User: What is the target, and where does the binder sit?

Reply: The target is an HTH-like domain-containing protein from Pseudomonadota, possibly just one domain of it. The site centers on a helix, its preceding loop and a neighboring, positively charged helix. All structures and binding effects here are computed, not measured.

User: Here is the target: MYAEERLKADILKGSHRKVVKPSRRREMAQKAVMEKHVSIRLACWMFSISENCYRYQAKLRGENDQIADWLITLTHNQRNWGFGLCFLHLRNVKGFRWNHKRVYRIYRELS

And the starting 86-residue minibinder: DEIWELFLMFDEGFEELLEQLEEDDDEFDGEDDEDDDEYDEKFEKALKRFKKRMLKYFLEQLENQDVSEPFREAILEFLRILFPPK

Call the best design so far the parent. Which binds more strongly, E15L/D40E/E77K or the parent?

Reply: The parent, by prediction. In helix 1, Leu15 trades a hydrogen bond to target Tyr104 for packing against it and Phe83. In helix 2, Glu40 only grazes target His100, where aspartate packed. The pose also shifts, obscuring the cause.

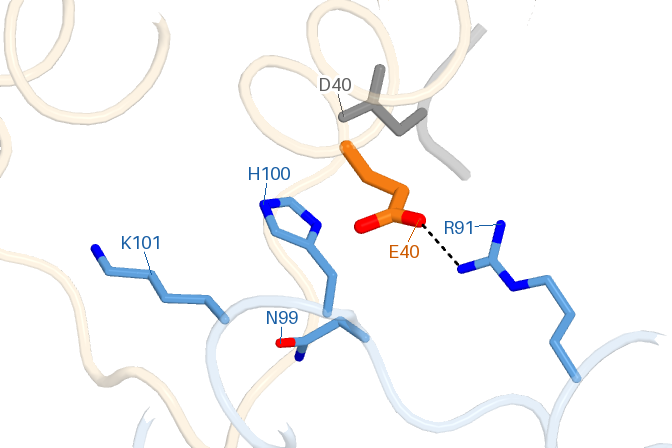
D40E near target Arg91, Asn99 and His100, with the old side chain gray, the new orange and target residues blue. Dashes in these pictures mark polar contacts in a single prediction; the text follows the consensus of the predictions, so the two can differ.

User: What does D11Q/L47D/L82Y/P84N do to binding?

Reply: It sharply impairs predicted binding. Tyr82 reaches target Trp81 and His89, but Asp47 largely leaves target Leu88, and Asn84 loses proline's contact with target Asn92. Putting charge beside a hydrophobic patch is probably costly.

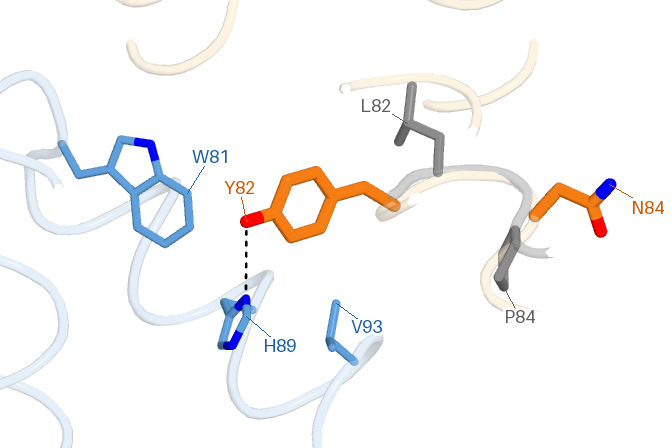
L82Y/P84N near target Trp81 and His89, with the old binder overlaid on the new pose.

User: How does F14M/D37E/L47V stack up?

Reply: Far behind the parent in the models. Binder Phe14 covers target Phe83, Gly84 and Leu88; methionine keeps only Gly84. The shorter Val47 hardly reaches target Leu88. Both likely leave hydrophobic surface uncovered.

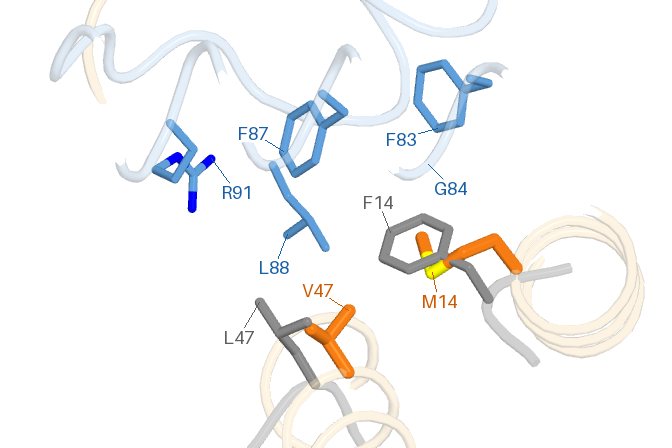
F14M/L47V beside target Phe83, Gly84 and Leu88.

User: Should D11S/L21K/E77Q be avoided?

Reply: Not necessarily; it is predicted to be neutral. In helix 3, Gln77 gains packing on target Trp81, while Lys21 brings like charge near target Lys101. These may cancel, and the parent stays.

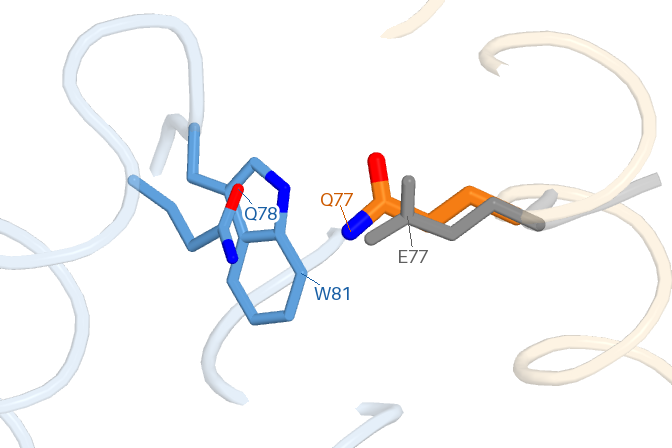
E77Q beside target Gln78 and Trp81.

User: My colleague thinks D35Y/F43Q/I81L binds more poorly. Is that true?

Reply: Yes, far more poorly by prediction. The parent's Phe43 rests on target Phe87 and His100, and its Ile81 on target Trp81, Leu85 and Leu88. Disturbing both may undermine the interface, but the variant cannot be placed reliably enough to tell.

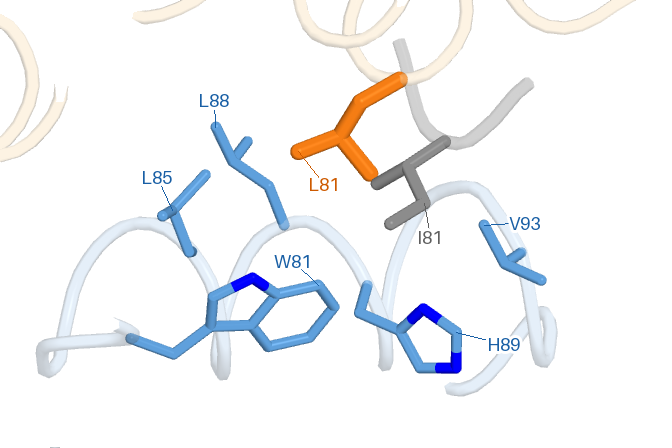
I81L near target Trp81, Leu85 and Leu88.

User: Which is stronger, F14W/E44L/L47Y/E77A or the parent?

Reply: The parent is predicted to be stronger. Trp14 adds target Phe87 and Tyr47 hydrogen-bonds to target Asn92, but Leu44 forfeits the salt bridge to target Arg91. The pose shifts, and the larger rings apparently fail to compensate.

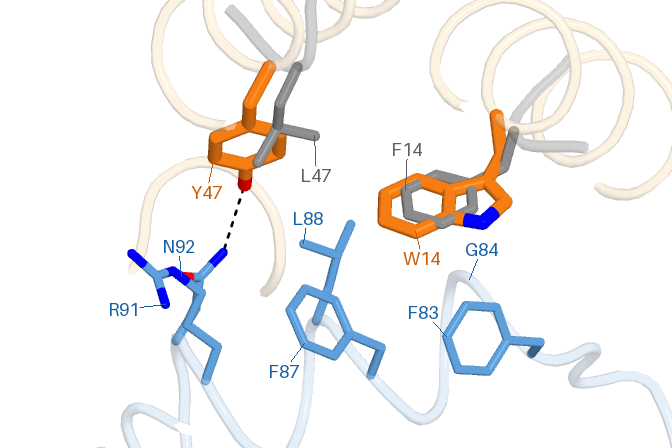
F14W/L47Y near target Phe87, Leu88 and Asn92.

User: What does D11E/E15F/E77Q do?

Reply: It enhances predicted binding and becomes the parent. In a shifted pose, Glu11 hydrogen-bonds to the target backbone from Gly82 to Leu85, which the shorter aspartate scarcely reached. A carboxylate suits the free NH groups at a helix's start. Phe15 packs against target Phe83 and Tyr104, and Gln77 hydrogen-bonds to target Gln78 and Trp81. No replacement earns sole credit.

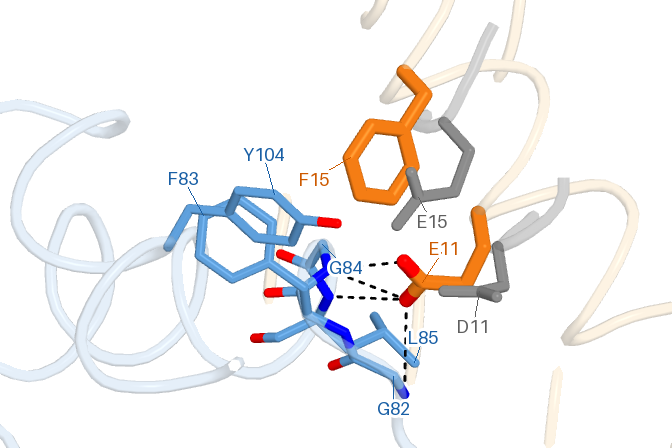
D11E/E15F beside target Gly82 to Leu85 and Tyr104.

User: How does E34H/Y39N/D40Y/I81T compare with this parent?

Reply: It falls behind in the models. Asn39 loses tyrosine's contacts with target Asn99 and His100, and Tyr40 loses aspartate's salt bridge to target Arg91. Thr81 leaves target Trp81. Together these seem to outweigh His34's new hydrogen bond to target Tyr56.

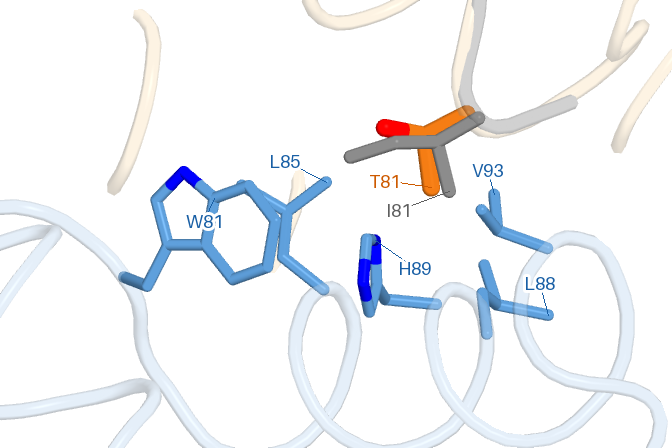
I81T near target Trp81, Leu85 and His89.

User: Should E11V/L18N/L82Q be avoided?

Reply: Yes, predicted binding drops steeply, with no trustworthy pose. Valine cannot form binder Glu11's side-chain hydrogen bonds, and asparagine is a polar substitute for Leu18, which packs against target Phe83 and His100. Either could matter.

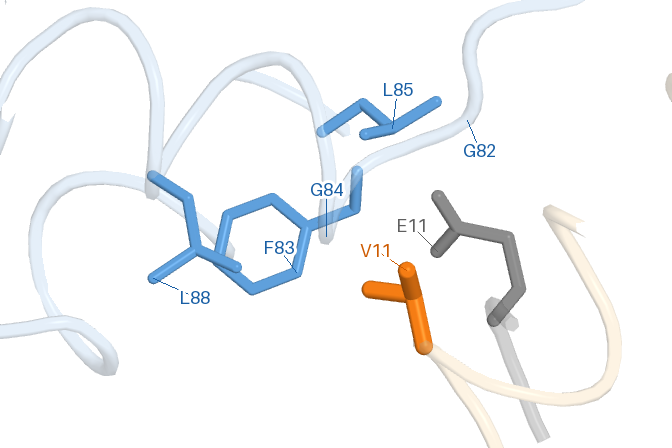
E11V near target Gly82 to Leu85, with the variant overlaid on the parent's pose.

User: Is my colleague right that E34N/L47F/F50W binds more poorly?

Reply: No, predicted binding is comparable, so the parent stays. Phe47 keeps target Leu88 and adds Asn92, while Trp50 packs on Leu88, which phenylalanine only brushed. This edge seems to accept bulk without rewarding it.

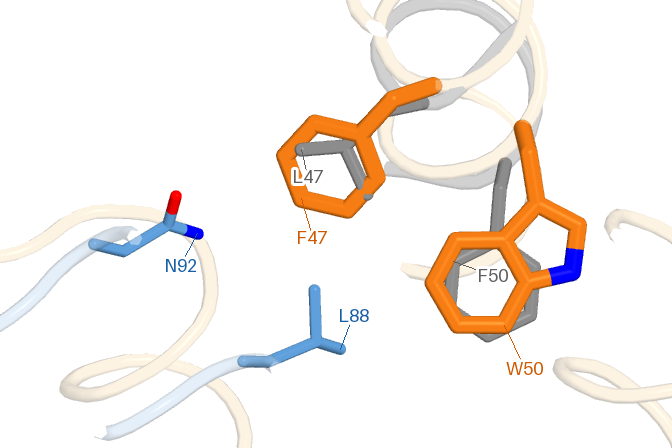
L47F/F50W beside target Leu88 and Asn92.

User: Which ranks higher, F10I/D32E/D35E/P84D or the parent?

Reply: The parent, in predicted binding. Ile10 loses target Leu88, Asp84 loses target Asn92, and Glu35 drops aspartate's contacts with target Trp98, Asn99 and Arg102. Glu32's new salt bridge to target Arg105 apparently cannot make up for this.

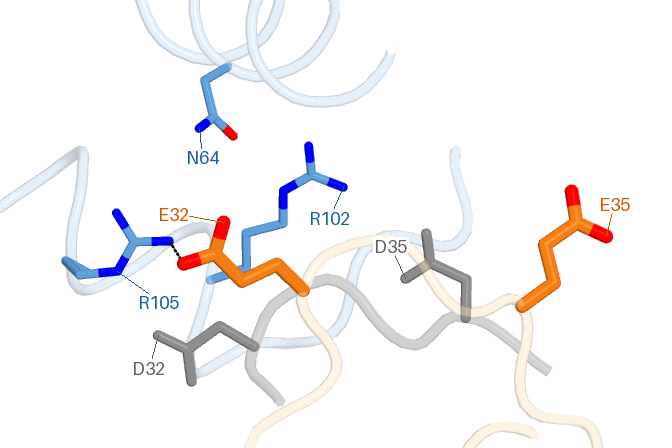
D32E/D35E near target Arg102 and Arg105, with the old binder overlaid on the new pose.

User: What does D32Y/Y39I/F78M do?

Reply: It leaves predicted binding about unchanged, and the parent stays. Met78 packs on target Leu85 as phenylalanine did. Ile39 gives up target Asn99 and His100, while binder Phe43 regains His100, so Tyr39 looks dispensable here.

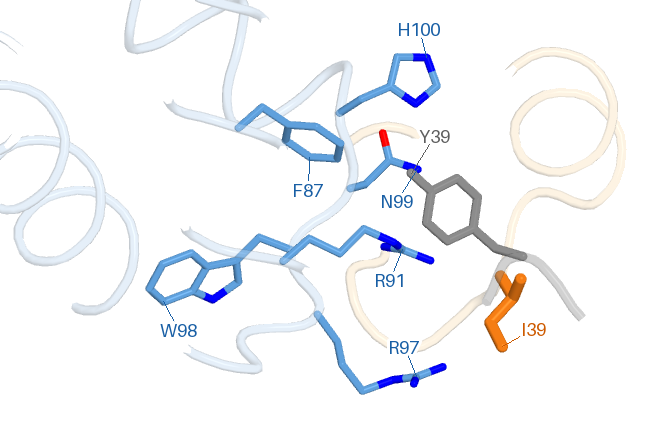
Y39I near target Asn99 and His100.

User: How does F14L/F28W/D32N/L47V stack up?

Reply: Behind the parent, by prediction. Leu14 keeps target Gly84 and Leu88 but loses Phe83 and Phe87, and Val47 makes no lasting contact. Shrinking these two positions again appears to thin the hydrophobic packing.

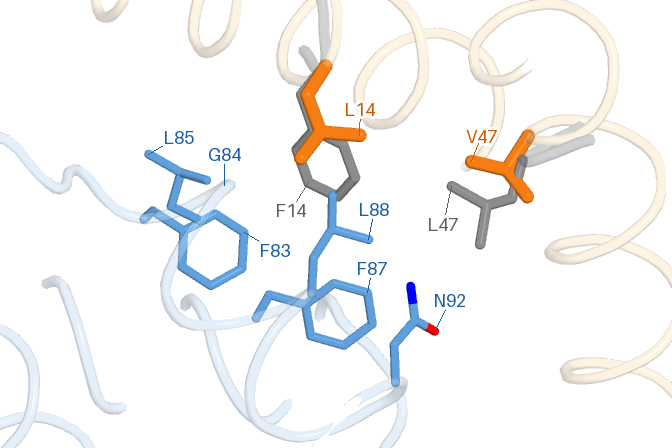
F14L/L47V near target Phe83, Phe87 and Leu88.

User: Should F7N/E22I/F28Y be avoided?

Reply: Yes, modeled binding drops. Asn7 retains target Asn80 but loses the ring's packing against Trp81 and Leu85. Ile22 loses glutamate's hydrogen bond to target His100 and its contact with Lys101. Both losses plausibly contribute.

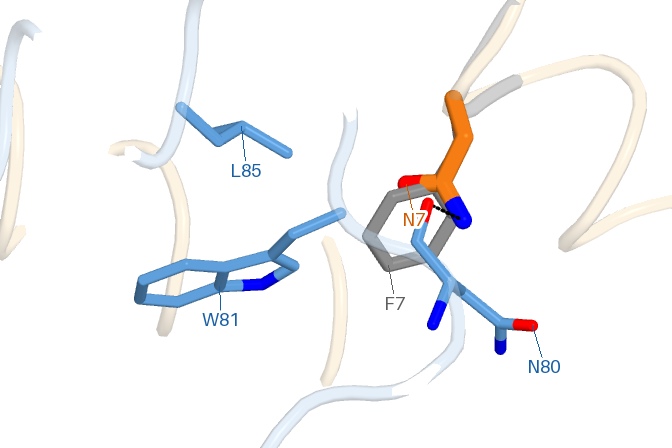
F7N beside target Asn80, Trp81 and Leu85.

User: My colleague expects L18Y/E34S/D40Q to bind more poorly. Does it?

Reply: Yes, the predictions agree. Tyr18 exchanges target Phe83 for Tyr104, and the uncharged Gln40 loses the salt bridge to target Arg91. Binder Tyr39 also loses contacts, so the cause may be shared.

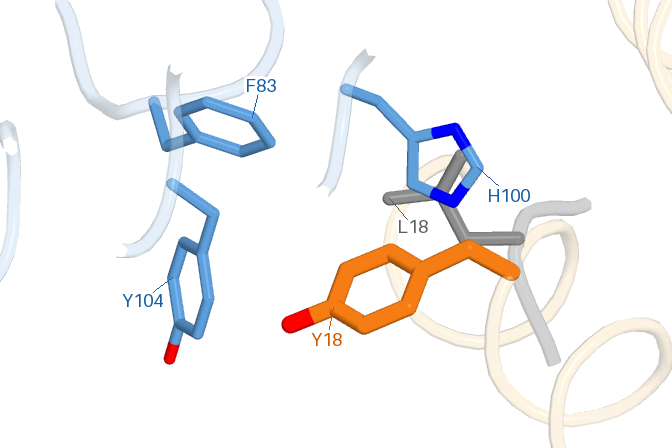
L18Y near target Phe83, His100 and Tyr104.

User: Which is stronger, L47E/Q77R/F78L/I81R or the parent?

Reply: The parent is predicted to be stronger. Arg77 loses target Trp81. Arg81 hydrogen-bonds to target His89 but leaves Leu88 and Asn92, and Glu47 puts charge against target Leu88. This hydrophobic surface probably suits charged side chains poorly.

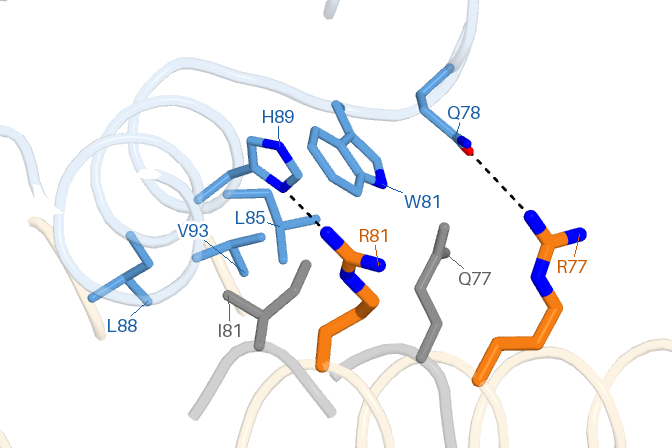
I81R/Q77R near target Gln78, Trp81, Leu88 and His89.

User: What does E16A/E23R/D33P/F78M do?

Reply: It enhances predicted binding and becomes the parent. Pro33, early in helix 2, packs on target Tyr56, giving up aspartate's salt bridge to Arg105. Binder Glu31 takes over that bridge, and binder Asp29 hydrogen-bonds to target Ser23. Proline's rigidity may position the preceding loop, though no variant isolates it. Met78 keeps target Leu85; Ala16 and Arg23 make no persistent contact.

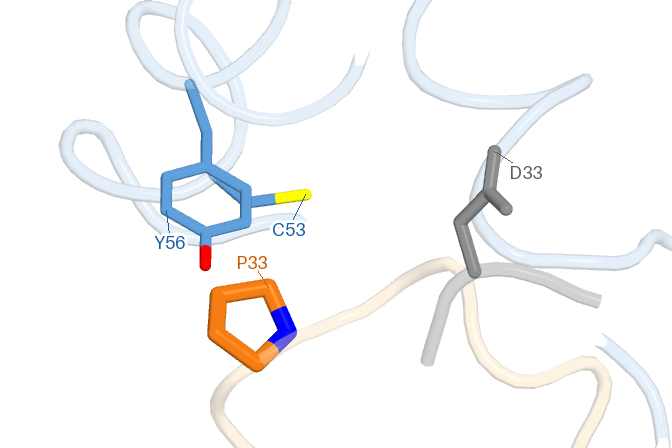
D33P near target Cys53 and Tyr56, with the old binder overlaid on the new pose.

User: How does F7Q/F14S/P33L/I81M compare?

Reply: Far behind in the models. Gln7 keeps only target Asn80, and Ser14 only target Gly84. Leu33 and Met81 preserve their positions' contacts, so losing the two aromatic rings is the likelier cause.

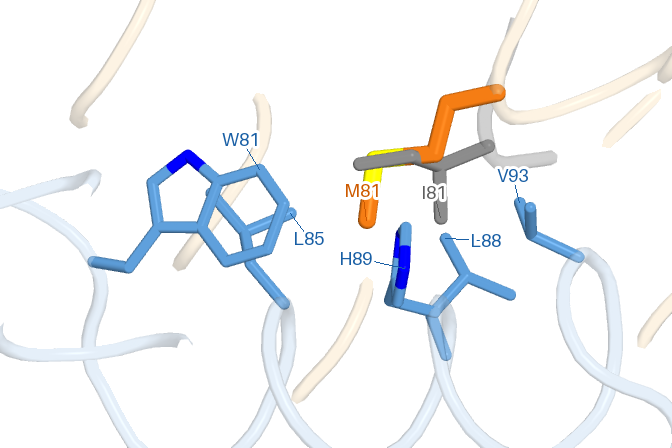
I81M beside target Trp81, Leu85 and Leu88.

User: Which design is best overall?

Reply: The one carrying D11E/E15F/E77Q and E16A/E23R/D33P/F78M. It is predicted to bind far better than the start, with a confidently modeled interface.

Its sequence is: DEIWELFLMFEEGFFALLEQLERDDDEFDGEDPEDDDEYDEKFEKALKRFKKRMLKYFLEQLENQDVSEPFREAILQMLRILFPPK

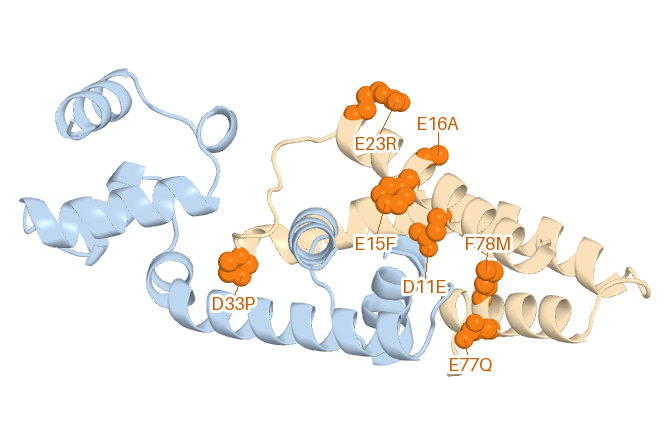
The final complex, with the target pale blue, the binder pale orange and side chains that differ from the start as orange spheres.

User: What does this target want from a binder?

Reply: The predictions favor broad hydrophobic coverage of target Trp81, Phe83, Leu85, Phe87 and Leu88. On the binder, that means phenylalanine at 7, 10, 14, 15 and 43, Leu18, Ile81, and leucine or phenylalanine at 47. Methionine serves at 78.

They also favor binder Glu11 capping the target helix, Gln77 beside target Gln78 and Trp81, and acidic residues at 40 and 44 facing target Arg91 and Arg97. Binder Pro33 by target Tyr56 and Glu31 by target Arg105 extend the interface.

They disfavor shrinking binder Phe7 or Phe14, putting valine at 47, placing charge at 47 or 81, and removing the acids facing target Arg91. Since replacements come in groups, each preference remains an inference.